Client: My target is a putative transcriptional regulator from Micrococcus: MYPTPLTSDVARAGRALAQVGVGALAAAAGLEKEQLRRFEKGLADLRVDERLRLEKALRKYGVGLVPEDEFGGTGVRRIFTAEKSRRLEALENEGGPAYEDDI

My starting nanobody is: EVQLVESGGGLVQPGGSLRLSCAASGFDILENVYIGWVRRAPGKGEELVARILARFGTTSYADSVKGRFTISADISKNTAYLQMNSLRVEDTAVYYCARVVWDFGRRTYYGDYWGQGTLVTVSS

The predicted pose of the binder on its target:
Amino acid sequence: MYPTPLTSDVARAGRALAQVGVGALAAAAGLEKEQLRRFEKGLADLRVDERLRLEKALRKYGVGLVPEDEFGGTGVRRIFTAEKSRRLEALENEGGPAYEDDI
Amino acid sequence: EVQLVESGGGLVQPGGSLRLSCAASGFDILENVYIGWVRRAPGKGEELVARILARFGTTSYADSVKGRFTISADISKNTAYLQMNSLRVEDTAVYYCARVVWDFGRRTYYGDYWGQGTLVTVSS
């Protein structure tokens, strides 16, 4: 049995933390832009395989899920510290964060 | 298929050290999962002695082993380790690697996949 699946509110927080636009994240997850937008707003569901692809896409942008544990519920967290994130961003200039396109 | 294979158990004198390995297959230990070491000693129930969330390096230890045991992961080998130092006779147990999930209602972890276990005997 896998940990708690990615929910719409956690996904929305994850994209905000990843500092990427909905279009770029959707493309990375193999989702339609509007599909992801509706999911983030709680207006539509994603299949399990789609949620896993979205989680993997967030990891590409340096954001990972944190499962529920004795200290708290599920959430998102940056995989690298702010210092490491800035260094990785500089090394990946051509592949850096996408421009924010909307919320 | 999810599999966990432990190795590294054996006989060691008090004060000695052992390193246990847990090779995972069928899933990536960097996924959103905890890997833990559970031990079972005669006359005692199961005890989760250590766990790790490999993506973040987040670890937790039972009070009985804090400062003596260290859990770690090698992402490239998809393998978790338990370094056991300053071993005591009471550490004698079968050690299981498990993929563990928090049960909020019971306020405890349970394993959804288990290895076969590896025996650690601490004796003079």

How does it sit on the target?

Consultant: It has no reliably predicted placement. All the structures and binding changes here come from computational modelling of the interface, not from measurement.

Client: Is L to I at position 53, in the binder's CDR2 loop, predicted to strengthen or weaken binding?

Consultant: L53 has no assignable contacts, and the substitution is predicted to weaken binding. The mutant's placement is also uncertain, so contacts cannot explain why. The starting design remains the template, meaning the best so far, on which each mutant is built.

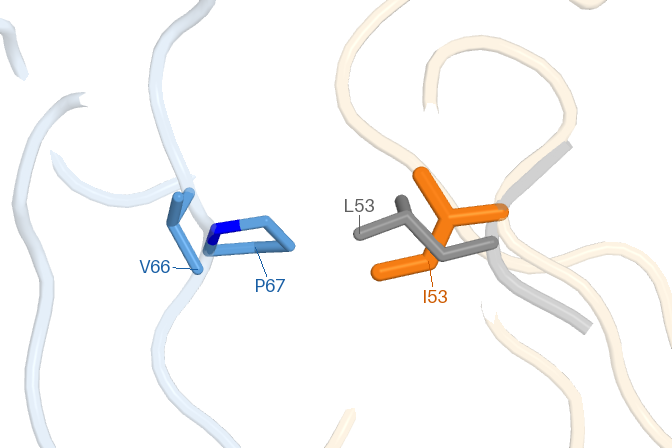
L to I at position 53, with the old side chain gray, the new one orange, and target V66 and P67 blue. Each close-up shows one of several predicted models, with close polar atoms joined by dashes; the text goes by what most predictions agree on, which may be fewer bonds.

Client: R55, also in CDR2, has no assignable contacts either. Would skipping R to L at position 55 mean missing a better binder?

Consultant: Yes, predicted binding improves greatly, and this becomes the template. L55 rests against target R59 and I79. Leucine probably suits their hydrocarbon portions, whereas arginine would bring a positive charge up against another.

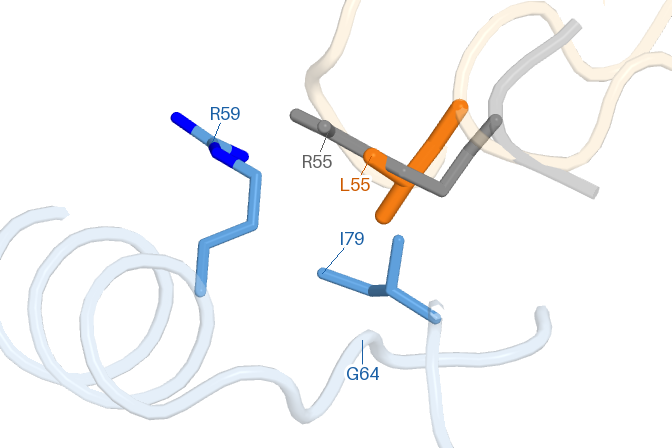
R to L at position 55, with target R59, G64 and I79.

Client: R51 in CDR2 forms a salt bridge with target E70. Is R to N at position 51 an improvement?

Consultant: No, it's a predicted step backward. N51 has no stable contact, although binder R99 gains a hydrogen bond to the target's M1 backbone. Short, neutral asparagine presumably cannot replace the charge pair.

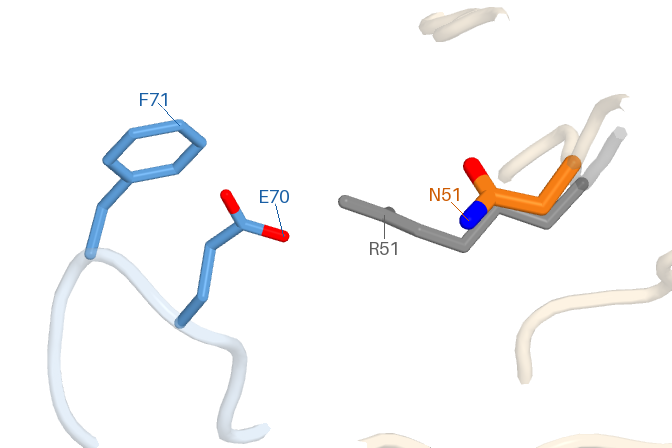
R to N at position 51, with target E70 and F71.

Client: Y110 in CDR3 lies against target M1 and hydrogen-bonds to its backbone. Would Y to I at position 110 be worth keeping?

Consultant: Not especially; modelled binding barely changes. I110 has no lasting contact, while binder Y109 picks up packing against target D69. The contacts with the target's terminus seem dispensable.

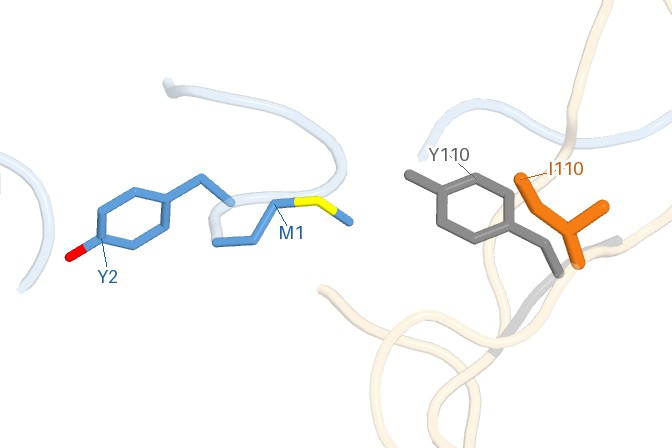
Y to I at position 110, with target M1 and Y2.

Client: Its neighbour Y109 packs against target E70 and hydrogen-bonds to it. Does Y to K at position 109 strengthen or weaken binding?

Consultant: It is predicted to weaken it greatly. K109 finds no steady partner, and binder Y110 loses its packing against target M1. A complementary charge apparently cannot replace a well-placed ring and hydroxyl.

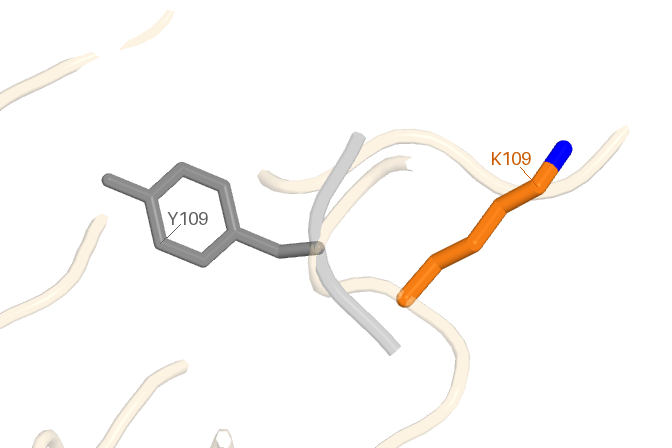
Y to K at position 109, with the template overlaid on the mutant's pose.

Client: In CDR1, L30's backbone hydrogen-bonds to target R59. Would I miss a better binder by dropping L to E at position 30?

Consultant: No, expected binding is about the same, so L30 stays. E30 lies against target R59 and forms a salt bridge, whose benefit may be offset by the cost of stripping water from the charges.

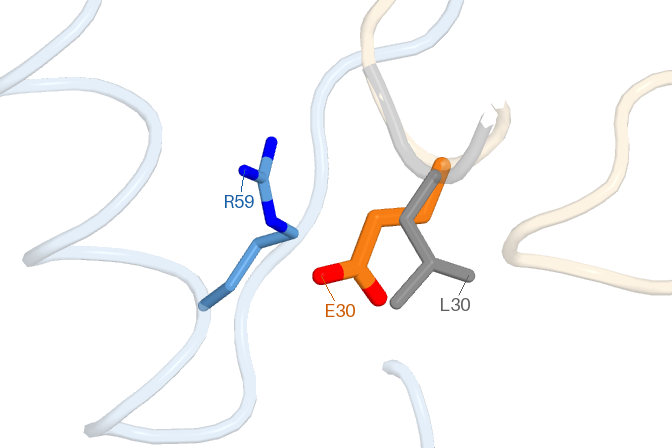
L to E at position 30, with target R59.

Client: W102 in CDR3 lies across target E68, D69 and E70. Does W to H at position 102 improve on the template?

Consultant: No, it's a large predicted setback, and the binder can no longer be placed with confidence. Tryptophan's broad ring may anchor it on this acidic loop.

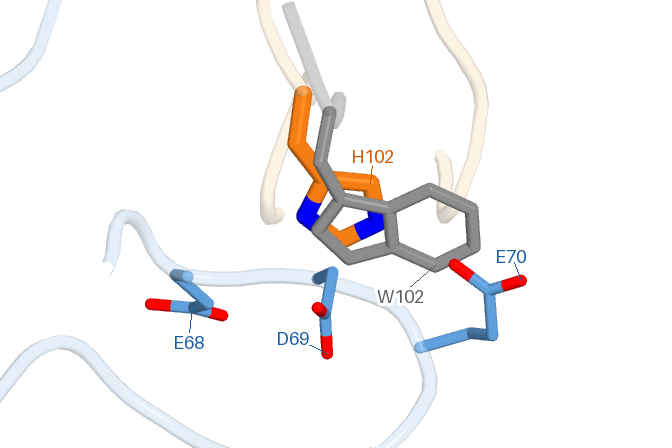
W to H at position 102, with target E68, D69 and E70.

Client: Returning to R51 and its salt bridge with target E70, would R to H at position 51 be worth adopting?

Consultant: No, computed binding declines. H51 only grazes target E70. Like asparagine, histidine probably lacks the reach and dependable positive charge needed here.

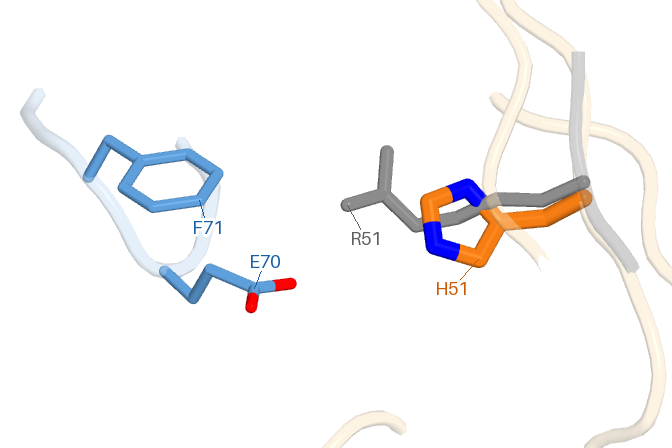
R to H at position 51, with target E70 and F71.

Client: N32 in CDR1 touches target L65 and P67, and its backbone hydrogen-bonds to target E55. Which way does N to L at position 32 move binding?

Consultant: Predicted binding falls sharply. L32 keeps the backbone bond and the contact with target L65, but loses target P67. Its branched, nonpolar side chain may fit poorly, though the contacts only partly explain so large a drop.

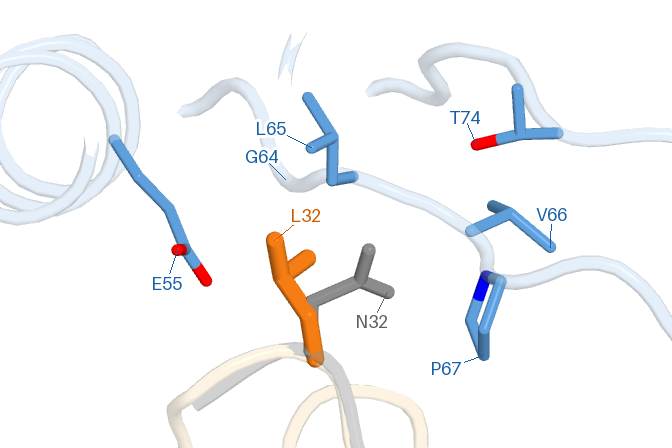
N to L at position 32, with target E55, L65 and P67.

Client: F104 in CDR3 just brushes target E68. Would leaving out F to S at position 104 cost me a better binder?

Consultant: Yes, keep it; it is predicted to bind better. S104 hydrogen-bonds to target E68, and a hydroxyl likely suits that carboxylate better than a nonpolar ring does. The template now carries L55 and S104.

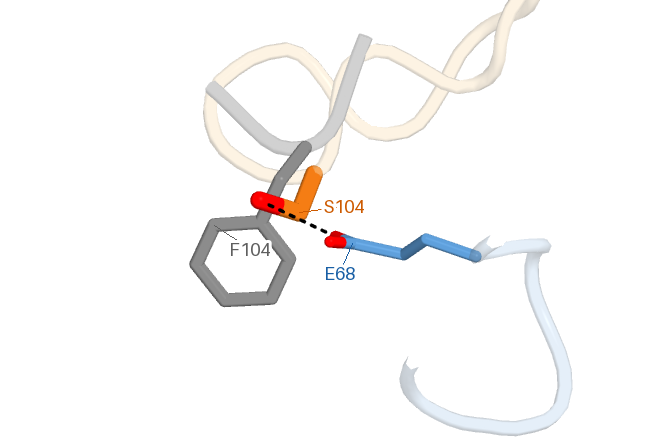
F to S at position 104, with target E68.

Client: N32 still meets target E55, L65 and P67. Is N to S at position 32 an improvement?

Consultant: No, it's predicted to be on par, so N32 stays. S32's backbone hydrogen-bonds to target T4 and E55, and the serine touches target L65 and bonds to its backbone. Given the leucine result, this site seems to prefer compact polar residues.

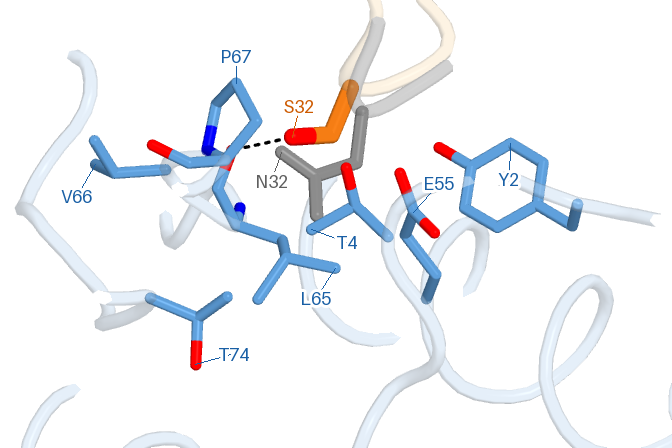
N to S at position 32, with target T4, E55, L65 and P67.

Client: L55 rests against target R59 and I79. Would L to D at position 55 be worth keeping?

Consultant: No, modelled binding declines steeply. D55 forms a salt bridge with target R59 but gives up leucine's packing, and binder N32 loses its backbone bond to target E55. Binder L30 and F56 gain packing against target R59 and L65, respectively. With both arginine and aspartate faring poorly, hydrophobic contact appears to matter more than charge.

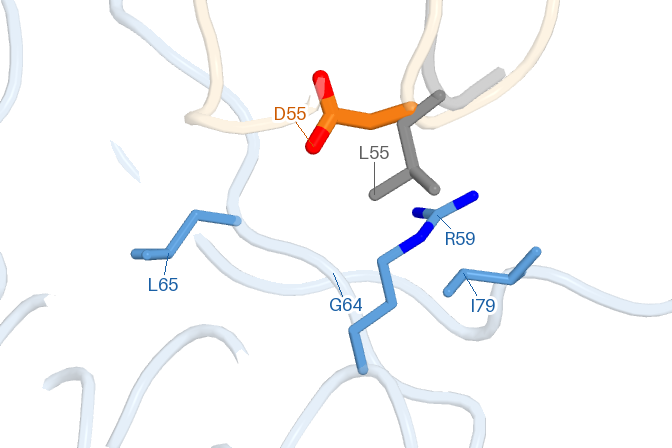
L to D at position 55, with target R59, L65 and I79.

Client: In this template, W102 covers target E68, D69 and E70 and also hydrogen-bonds to the D69 backbone. Does W to H at position 102 strengthen or weaken binding here?

Consultant: It is predicted to weaken it severely. H102 touches the same residues and hydrogen-bonds to target E68, but the backbone bond is gone. The smaller ring probably covers the loop less well in either template.

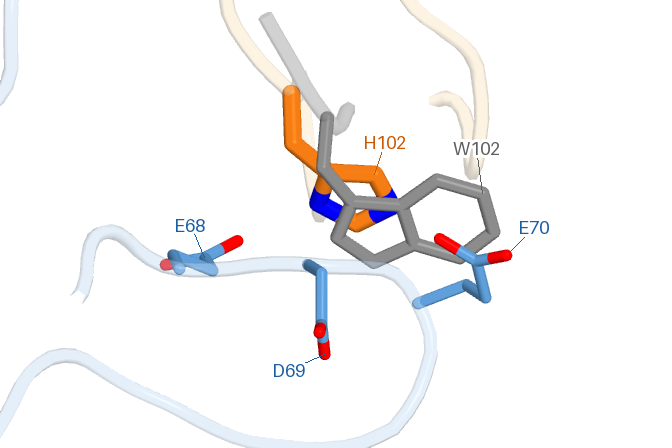
W to H at position 102 in the S104 template, with target E68, D69 and E70.

Client: S104 hydrogen-bonds to target E68. If I drop S to R at position 104, am I missing a better binder?

Consultant: No, predicted binding is similar, so S104 stays. R104 forms a salt bridge with target E68, suggesting that either kind of polar partner will serve.

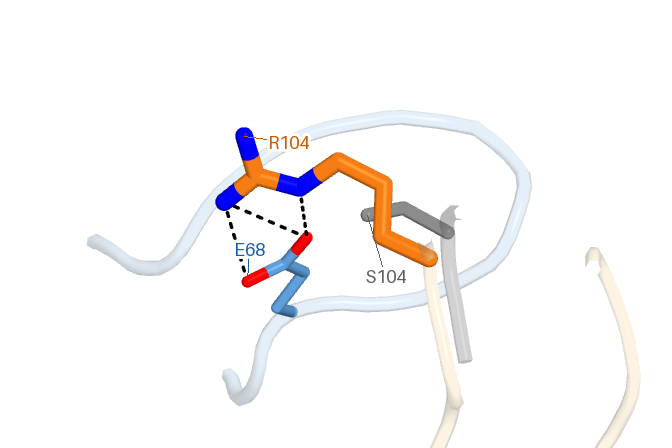
S to R at position 104, with target E68.

Client: Y113 in CDR3 has no persistent target contact. Does Y to V at position 113 beat the template?

Consultant: No, they're level in the predictions. V113 has no persistent contact either, which likely explains the tolerance.

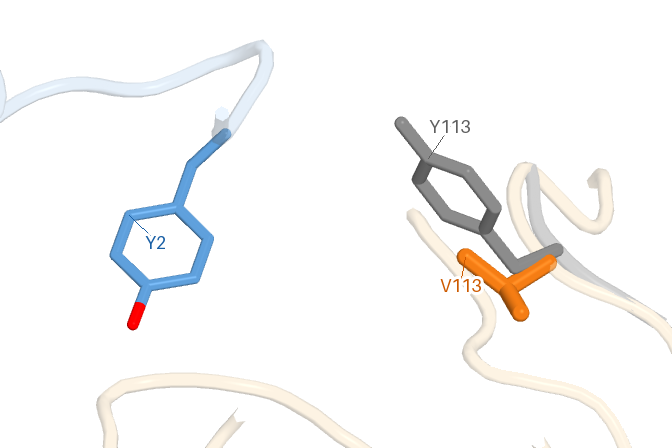
Y to V at position 113, with target Y2.

Client: Y110 now only skims target Y2. Would Y to H at position 110 be worth adopting?

Consultant: Not especially; computed binding hardly moves. H110 has no stable partner. Together with the isoleucine mutant, this suggests a peripheral position.

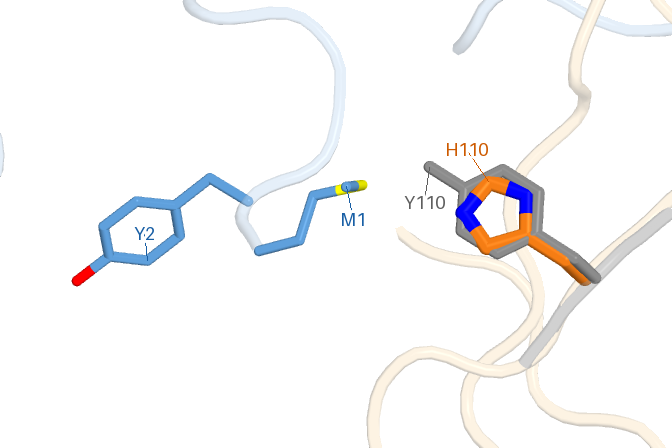
Y to H at position 110, with target M1 and Y2.

Client: F56 in CDR2 nestles against target G64, V66, R77 and I79. Does F to D at position 56 help or hurt binding?

Consultant: It is predicted to hurt badly. D56 touches only target R77, forming a salt bridge. Elsewhere, binder L30 and L55 gain packing against target R59 and L65, respectively, and binder N32 hydrogen-bonds to the target's T4 backbone. Apparently none of that replaces a ring covering this largely nonpolar patch.

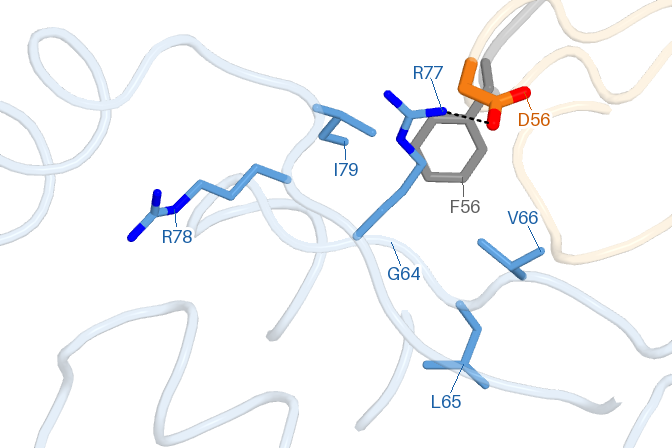
F to D at position 56, with target G64, V66, R77 and I79.

Client: Y34 in CDR1 sits against target P67 and D69, hydrogen-bonding to the latter. Would omitting Y to S at position 34 mean missing a better binder?

Consultant: No, drop it; expected binding is far weaker. S34 makes no steady contact. Serine keeps a hydroxyl, but probably cannot deliver it to the target or replace the ring's packing.

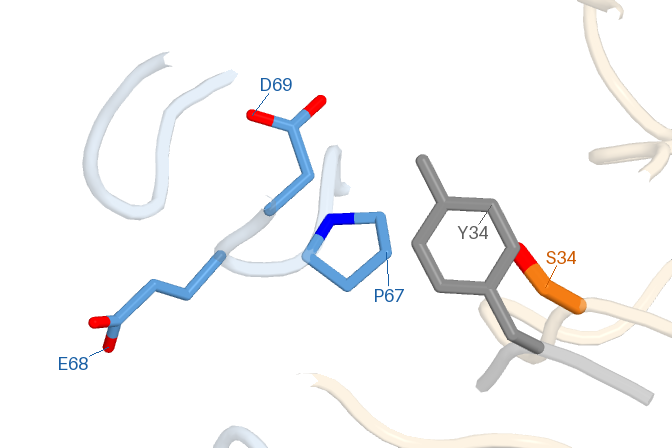
Y to S at position 34, with target P67, E68 and D69.

Client: Which design ranks highest overall?

Consultant: The one combining R to L at position 55 with F to S at position 104. Its predicted binding is far better than the starting design's, with moderate confidence in the modelled interface.

Its sequence is: EVQLVESGGGLVQPGGSLRLSCAASGFDILENVYIGWVRRAPGKGEELVARILALFGTTSYADSVKGRFTISADISKNTAYLQMNSLRVEDTAVYYCARVVWDSGRRTYYGDYWGQGTLVTVSS

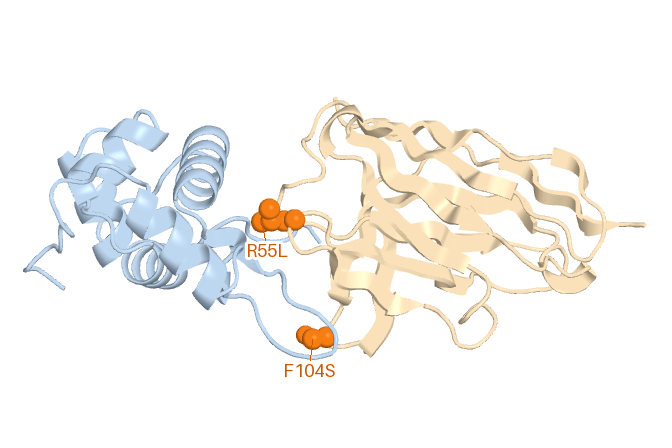
The final complex, with the target pale blue, the binder pale orange, and side chains that differ from the start as orange spheres.

Client: What does this target want from a binder?

Consultant: The predictions favor hydrophobic side chains at binder positions 55 and 56, with leucine against target R59 and I79, and phenylalanine over target G64, V66, R77 and I79. Along the target's P67 to E70 loop, they favor large aromatics that also hydrogen-bond: binder Y34, W102 and Y109. They also prefer a long, positive side chain at binder position 51 for target E70, a hydrogen-bond donor at 104 for target E68, and a compact polar residue at 32. Binder positions 30, 110 and 113 tolerate the substitutions tried, while 53, beside target P67, fares better as leucine than isoleucine.

The predictions argue against shrinking the central aromatics, shortening binder R51, putting leucine at 32, or trading hydrophobic packing for a salt bridge, even where a target arginine offers one.